Q: The starting design is a nanobody against a Rieske domain-containing protein from Bacillaceae.

Target sequence: MPVQAVKINLGKVRDFTKGTGTKVDLLKLSIAVFRLSDGTFRAIHNRCPRGEELVNGVVLKEYLFCEYHDCEIHLSNGKVEAGNEVVETFLVEVDKGFVYLTLE

Starting nanobody: EVQLLESGGGLVQPGGSLRLSCAASGFTFSDYDMSWVRQAPGKGPEWVSGILGDTDATYYADSVKGRFTISRDNSKNTLYLQMNSLRAEDTAVYYCARLLVRGGRLNIDYRGQGTLVTVSS

A model of the two together, with the target as the first chain:
Amino acid sequence: MPVQAVKINLGKVRDFTKGTGTKVDLLKLSIAVFRLSDGTFRAIHNRCPRGEELVNGVVLKEYLFCEYHDCEIHLSNGKVEAGNEVVETFLVEVDKGFVYLTLE
Amino acid sequence: EVQLLESGGGLVQPGGSLRLSCAASGFTFSDYDMSWVRQAPGKGPEWVSGILGDTDATYYADSVKGRFTISRDNSKNTLYLQMNSLRAEDTAVYYCARLLVRGGRLNIDYRGQGTLVTVSS
């Protein structure tokens, strides 16, 4: 039997502004949730390898440009353009107008 | 062995209240973050609420904010969920769950057998 992942209801899609990030603090995790210009969602750990928050970065297509450094982060896989570092990503889905984060 | 035993479920009308309890044994309760997870008939499990072991900080899914209150009593090894303003969509089996944070991820490593909450007029 497949193991079903536990999901967290983050709220309504309309409460997430396109082209911006929303900070989600959940237990011991800080997660940045981005709604892309095409309306799709991405979620990453809200901290770059240098310790700065990512939620307020500039989002262009599927890339996040870090507020504090000249860095690019691919939002689908967390890869930092100028290095070998990877920012943790989380599965985010929309169902019936609500945004869900998957716990593993 | 780790044991988690939920109680307090039942049949309640919309707008009503219930208080769930979870008796924990077999581990140092105060060292662990704890949560409630629910599963409605025919649906996957949904995280409801969590409470940290070290700070007692509380967290809620958007669907229950303002209606549910998680708490713990470490002297009694018991986790609670106060559920107010219940709605039909809150109908589910509610599970007490122990959390493990590993590598920046949350995992449930133990859960109980659950207690059924039915909200029906």

How does it sit on the target?

A: All structures and outcomes here are model predictions, not experimental results. Residues are numbered sequentially along each chain, without an antibody numbering scheme.

The binder's framework lies along a target strand. Its Pro45 and Trp47 form backbone hydrogen bonds with target Lys7, its Asp62 does so with Asn9, and its Val37 rests against Val6.

The CDRs gather around a target loop carrying Leu27 and Lys28. Binder Leu52, Tyr59, Leu99 and Leu106 touch the leucine, while Asp33 and Asp54 form salt bridges with the lysine. Another salt bridge joins binder Arg105 to target Glu88.

Q: I'm thinking about D33A+A57I+R105K for the binder. Is it worth it?

A: Probably not; binding is predicted to fall sharply. The mutant has no reliable pose, so its contacts are unknown. Alanine cannot keep the salt bridge from CDR1 to target Lys28, which is a plausible cause. But Ala57, which has no stable target contact, and Arg105 change too, so no single mutation can be blamed.

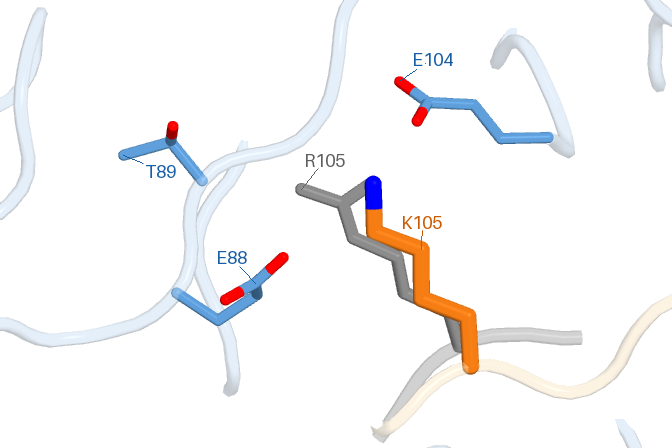
R105K near target Glu88, Thr89 and Glu104, with the mutant laid onto the parent's pose, the old side chain gray, the new one orange and target residues blue. The close-ups each come from a single predicted structure, whose polar contacts are dashed; the discussion ignores those that don't recur across predictions.

Q: Would D33R make the binder better?

A: Probably not; it looks far worse, and the prediction cannot place it with confidence. The mutation replaces an acidic partner of target Lys28 with a long, positive side chain, probably turning attraction into repulsion.

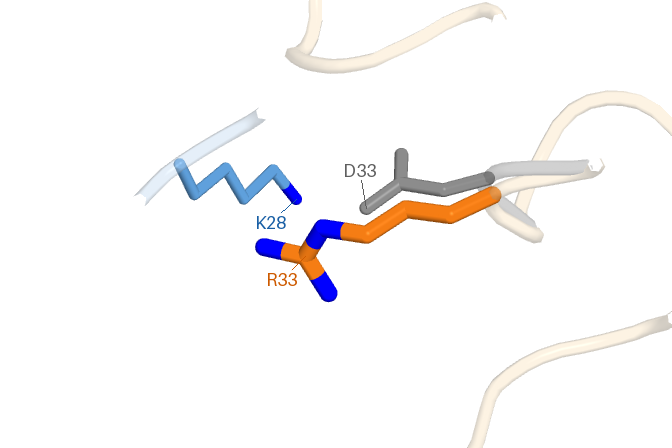
D33R beside target Lys28, with the mutant laid onto the parent's pose.

Q: What's the likely effect of R105K alone?

A: Likely no real change. Lysine at this CDR3 position keeps the salt bridge to target Glu88 and lies against Glu88 and Glu104. Either positive residue seems to serve, which points to the other mutations in the triple mutant's loss. The starting design remains the parent sequence.

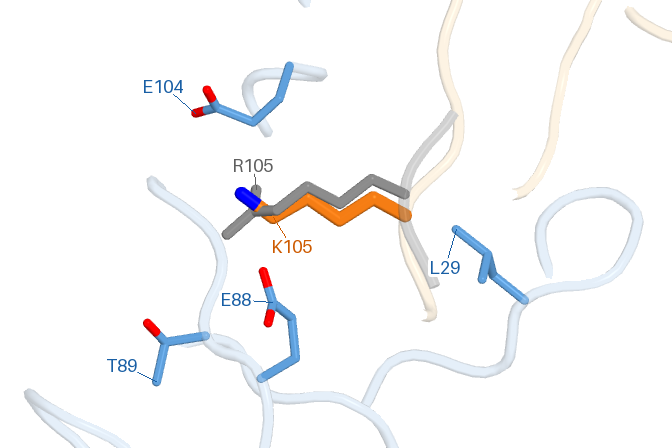
R105K among target Leu29, Glu88, Thr89 and Glu104.

Q: How should Y59I rank against the parent sequence?

A: Below it in predicted binding. Tyr59 in CDR2 spans target Asp25, Leu26 and Leu27 and hydrogen-bonds to the Leu27 backbone. The mutant's placement is uncertain, but isoleucine has neither the broad ring nor the hydroxyl that seem to suit this stretch.

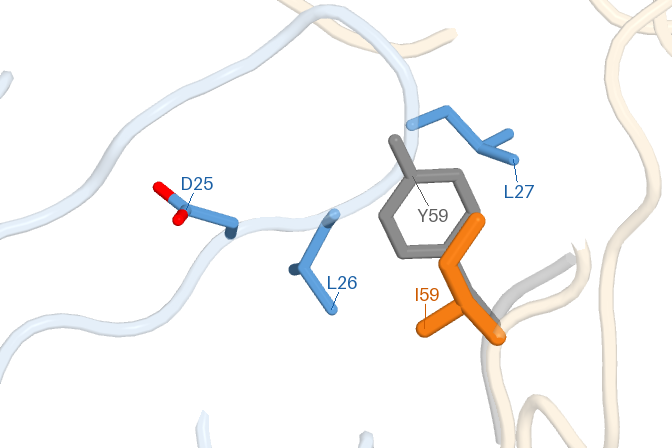
Y59I alongside target Asp25, Leu26 and Leu27.

Q: Would you expect I108F to help the binder engage the target?

A: Yes, a large gain is predicted. Ile108 in CDR3 only grazes target Val6, whereas phenylalanine settles against both Val6 and Leu103, apparently filling a hydrophobic gap between them. Binder Leu106 loses its contact with Leu103, but the framework gains contacts at the target's N-terminus: Pro45 with Pro2, and Tyr95 with Met1 and Pro2. I108F joins the parent sequence.

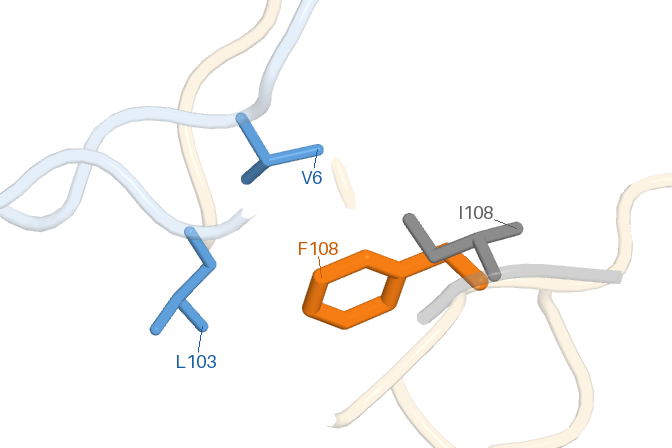
I108F with target Val6 and Leu103.

Q: Is Y59L worth making on that background?

A: Probably not; a steep drop in binding is predicted, with no dependable pose. In this parent, Tyr59 rests on target Leu26 and Leu27. Leucine might seem a natural match for them, but hydrophobicity alone appears insufficient.

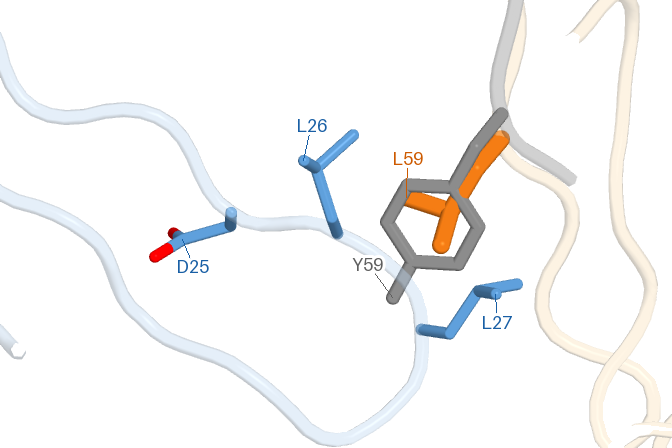
Y59L alongside target Asp25, Leu26 and Leu27.

Q: Would F108W improve the binder?

A: Probably not; it looks much worse. Tryptophan keeps the contact with target Val6 but loses Leu103, and binder Leu52 comes away from target Lys28. The larger ring may fit poorly enough to shift the binder.

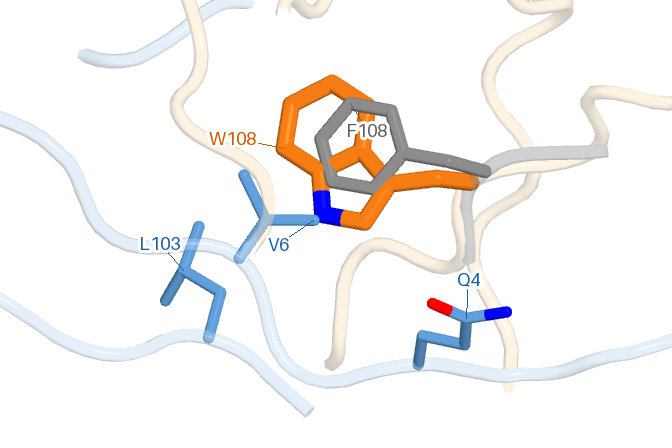
F108W near target Gln4, Val6 and Leu103.

Q: What is L52F likely to do?

A: A large loss in binding is expected. Leu52 in CDR2 sits against target Leu27 and Lys28. The mutant has no trustworthy pose, so it is only an inference that a rigid ring crowds this loop.

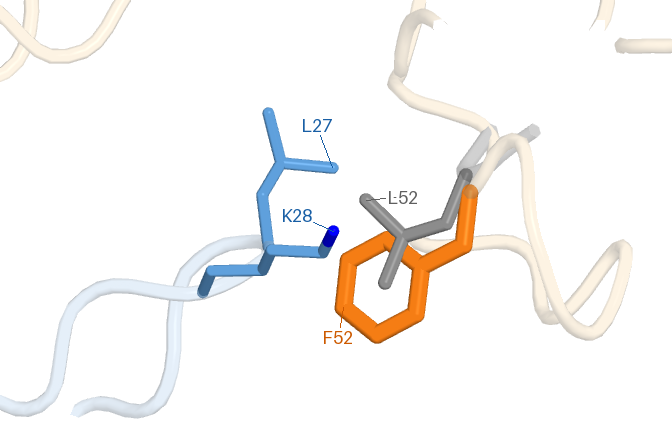
L52F beside target Leu27 and Lys28.

Q: Where should L52G rank against the parent sequence?

A: Far below it in predicted binding. Glycine gives up the contact with target Lys28 and scarcely reaches Leu27. Binder Trp47 and Leu106 also lose Leu27, suggesting that removing the side chain loosens the surrounding interface.

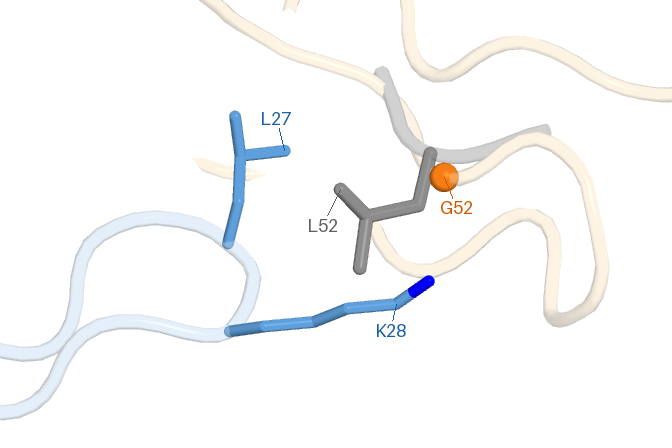
L52G beside target Leu27 and Lys28.

Q: Would you expect Y59V to help engagement?

A: No, it should hinder engagement badly, and no convincing pose emerges. Valine is probably too short to cover target Leu26 and Leu27 as tyrosine does. Isoleucine, leucine and valine all fall short, though they cannot tell us whether the ring or the hydroxyl matters more.

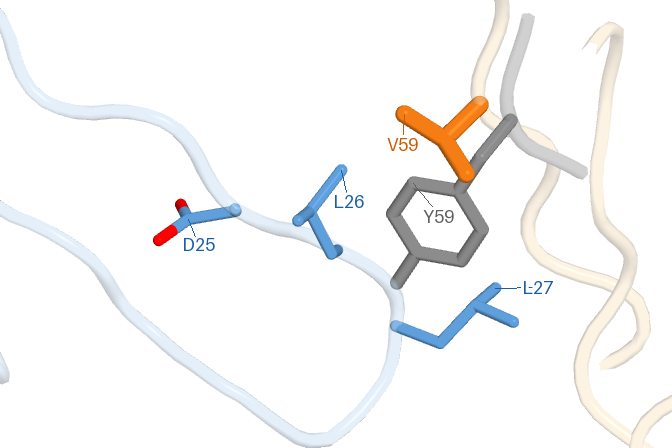
Y59V alongside target Asp25, Leu26 and Leu27.

Q: I'm considering G50D. Is it worthwhile?

A: Probably not; binding is predicted to fall a long way. Gly50 in CDR2 lies just within reach of target Leu27. The mutant cannot be placed reliably, but aspartate would plausibly force bulk and charge into a tight, hydrophobic spot.

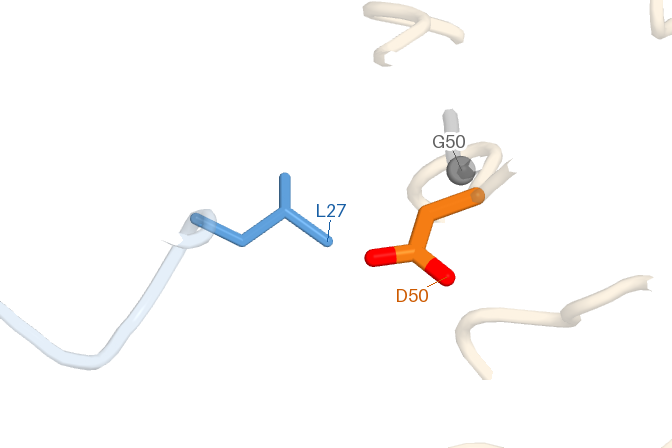
G50D next to target Leu27.

Q: Would L52D+G53S+N107T make the binder better?

A: Probably, yes; predicted binding improves. Asp52 trades leucine's packing against target Leu27 and Lys28 for a salt bridge with Lys28. Ser53 brushes that lysine, where glycine has no steady contact, and Thr107 in CDR3 loses asparagine's faint contact with target Glu104.

Elsewhere, binder Asp33 gains packing against Leu27 and Lys28, Trp47 loses Leu27, and Pro45 shifts from target Pro2 and Gln4 to Val3. Another acid around the lysine is an appealing explanation, but the mutations come together, and all three enter the parent sequence.

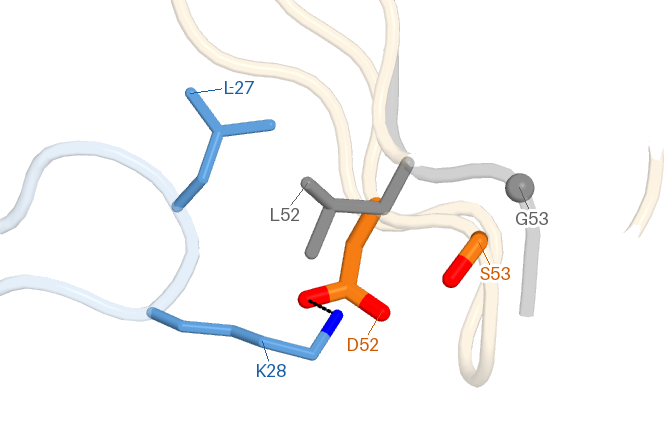
L52D+G53S beside target Leu27 and Lys28.

Q: What's the likely effect of D109E?

A: A loss in binding is predicted. Asp109 in CDR3 lightly touches target Met1 and Pro2, while glutamate finds no stable partner. Binder Pro45 loses its packing against Val3 and Val6, and Leu106 loses Leu26, although Asp62 gains target Leu10. Since the charge is unchanged, the extra length may disturb how CDR3 sits.

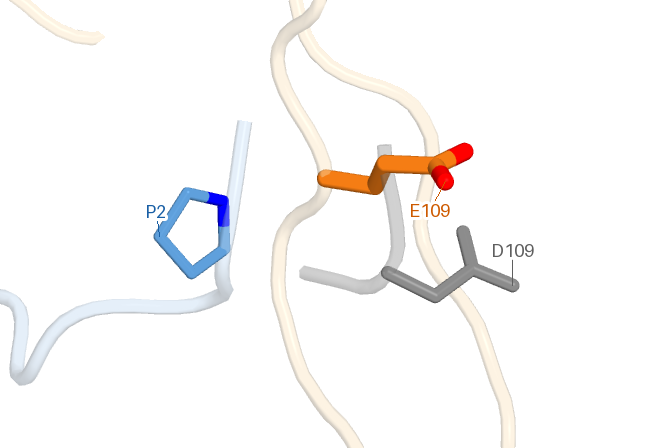
D109E near target Pro2.

Q: How should D52Q rank against the parent sequence?

A: Below it, by prediction. Glutamine lies against target Leu27 and Lys28 and hydrogen-bonds to the Leu27 backbone, but the salt bridge is gone. Pairing charges with Lys28 seems worth more here than those neutral contacts.

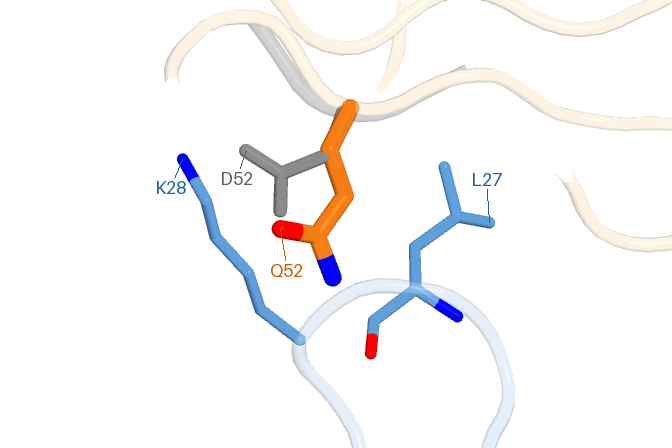
D52Q beside target Leu27 and Lys28.

Q: Would you expect L99V to help the binder engage?

A: Yes, it should help. Valine at this CDR3 position keeps leucine's contact with target Leu27, and binder Leu106 now reaches Leu27 too. The smaller side chain may leave room for the loop to settle around it. L99V is carried into the parent sequence.

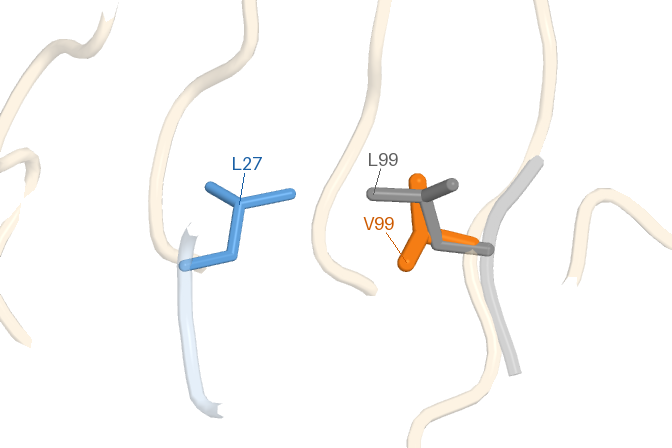
L99V next to target Leu27.

Q: Is D56G+V99A+R105K worth making?

A: Not for binding; no real change is expected. Position 56 in CDR2 has no steady target contact either way. Ala99 only skims target Leu27, and Lys105 touches Glu88 without the salt bridge. Binder Leu106 loses Leu26 and Leu27, while Asp52 gains packing against Lys28. The contacts do not readily explain the tie, and the mutations could offset one another. The parent sequence stays.

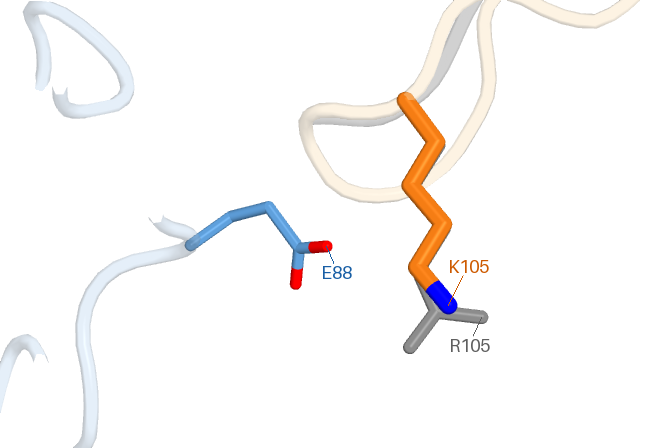
R105K with target Glu88.

Q: Would D109L make the binder better?

A: Probably not; it looks worse. Leucine loses aspartate's light contacts with target Met1 and Pro2. Across the interface, binder Pro45 moves from target Val3 to Gln4, Trp47 gains Leu103 and Tyr59 gains Leu26, while Asp62 and Val101 lose packing against Asn9 and Leu29 respectively. These mixed shifts give no clear cause. With glutamate also disfavored, aspartate may help shape CDR3.

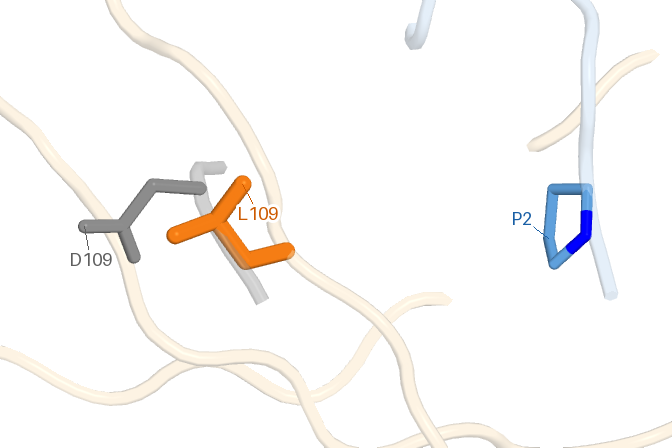
D109L near target Pro2.

Q: Which design ranks highest overall?

A: The one carrying L52D+G53S+L99V+N107T+I108F. Its predicted binding is far better than the starting design's, and its interface is modelled with confidence.

Its sequence is: EVQLLESGGGLVQPGGSLRLSCAASGFTFSDYDMSWVRQAPGKGPEWVSGIDSDTDATYYADSVKGRFTISRDNSKNTLYLQMNSLRAEDTAVYYCARVLVRGGRLTFDYRGQGTLVTVSS

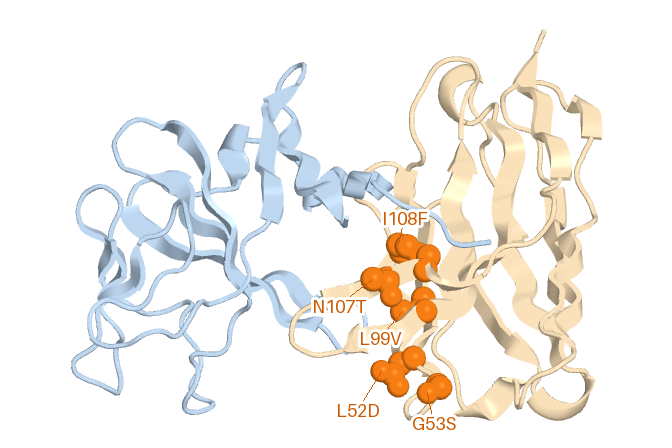
The whole final complex, with the target pale blue, the binder pale orange and side chains that differ from the start as orange spheres.

Q: What does this target want from a binder?

A: The predictions favor acidic side chains around target Lys28. Binder Asp33, Asp52 and Asp54 all form salt bridges with it in the final model, and Ser53 adds a hydrogen bond. For neighboring target Leu27, they favor well-fitted hydrophobic contacts from binder Tyr59, Val99 and Leu106, with Gly50 apparently leaving room.

At target Val6 and Leu103, they favor phenylalanine at binder position 108, where the largest modelled gain occurs. Backbone hydrogen bonds run along the target's N-terminal stretch, joining binder Arg111 to Met1, Phe108 to Val3, Pro45 and Trp47 to Lys7, and Asp62 to Asn9. Binder position 105 accepts arginine or lysine opposite target Glu88.

The predictions argue against arginine at binder position 33, aspartate at 50, phenylalanine, glycine or glutamine at 52, branched aliphatic residues at 59, and tryptophan at 108. They also favor keeping Asp109, even though it hardly meets the target.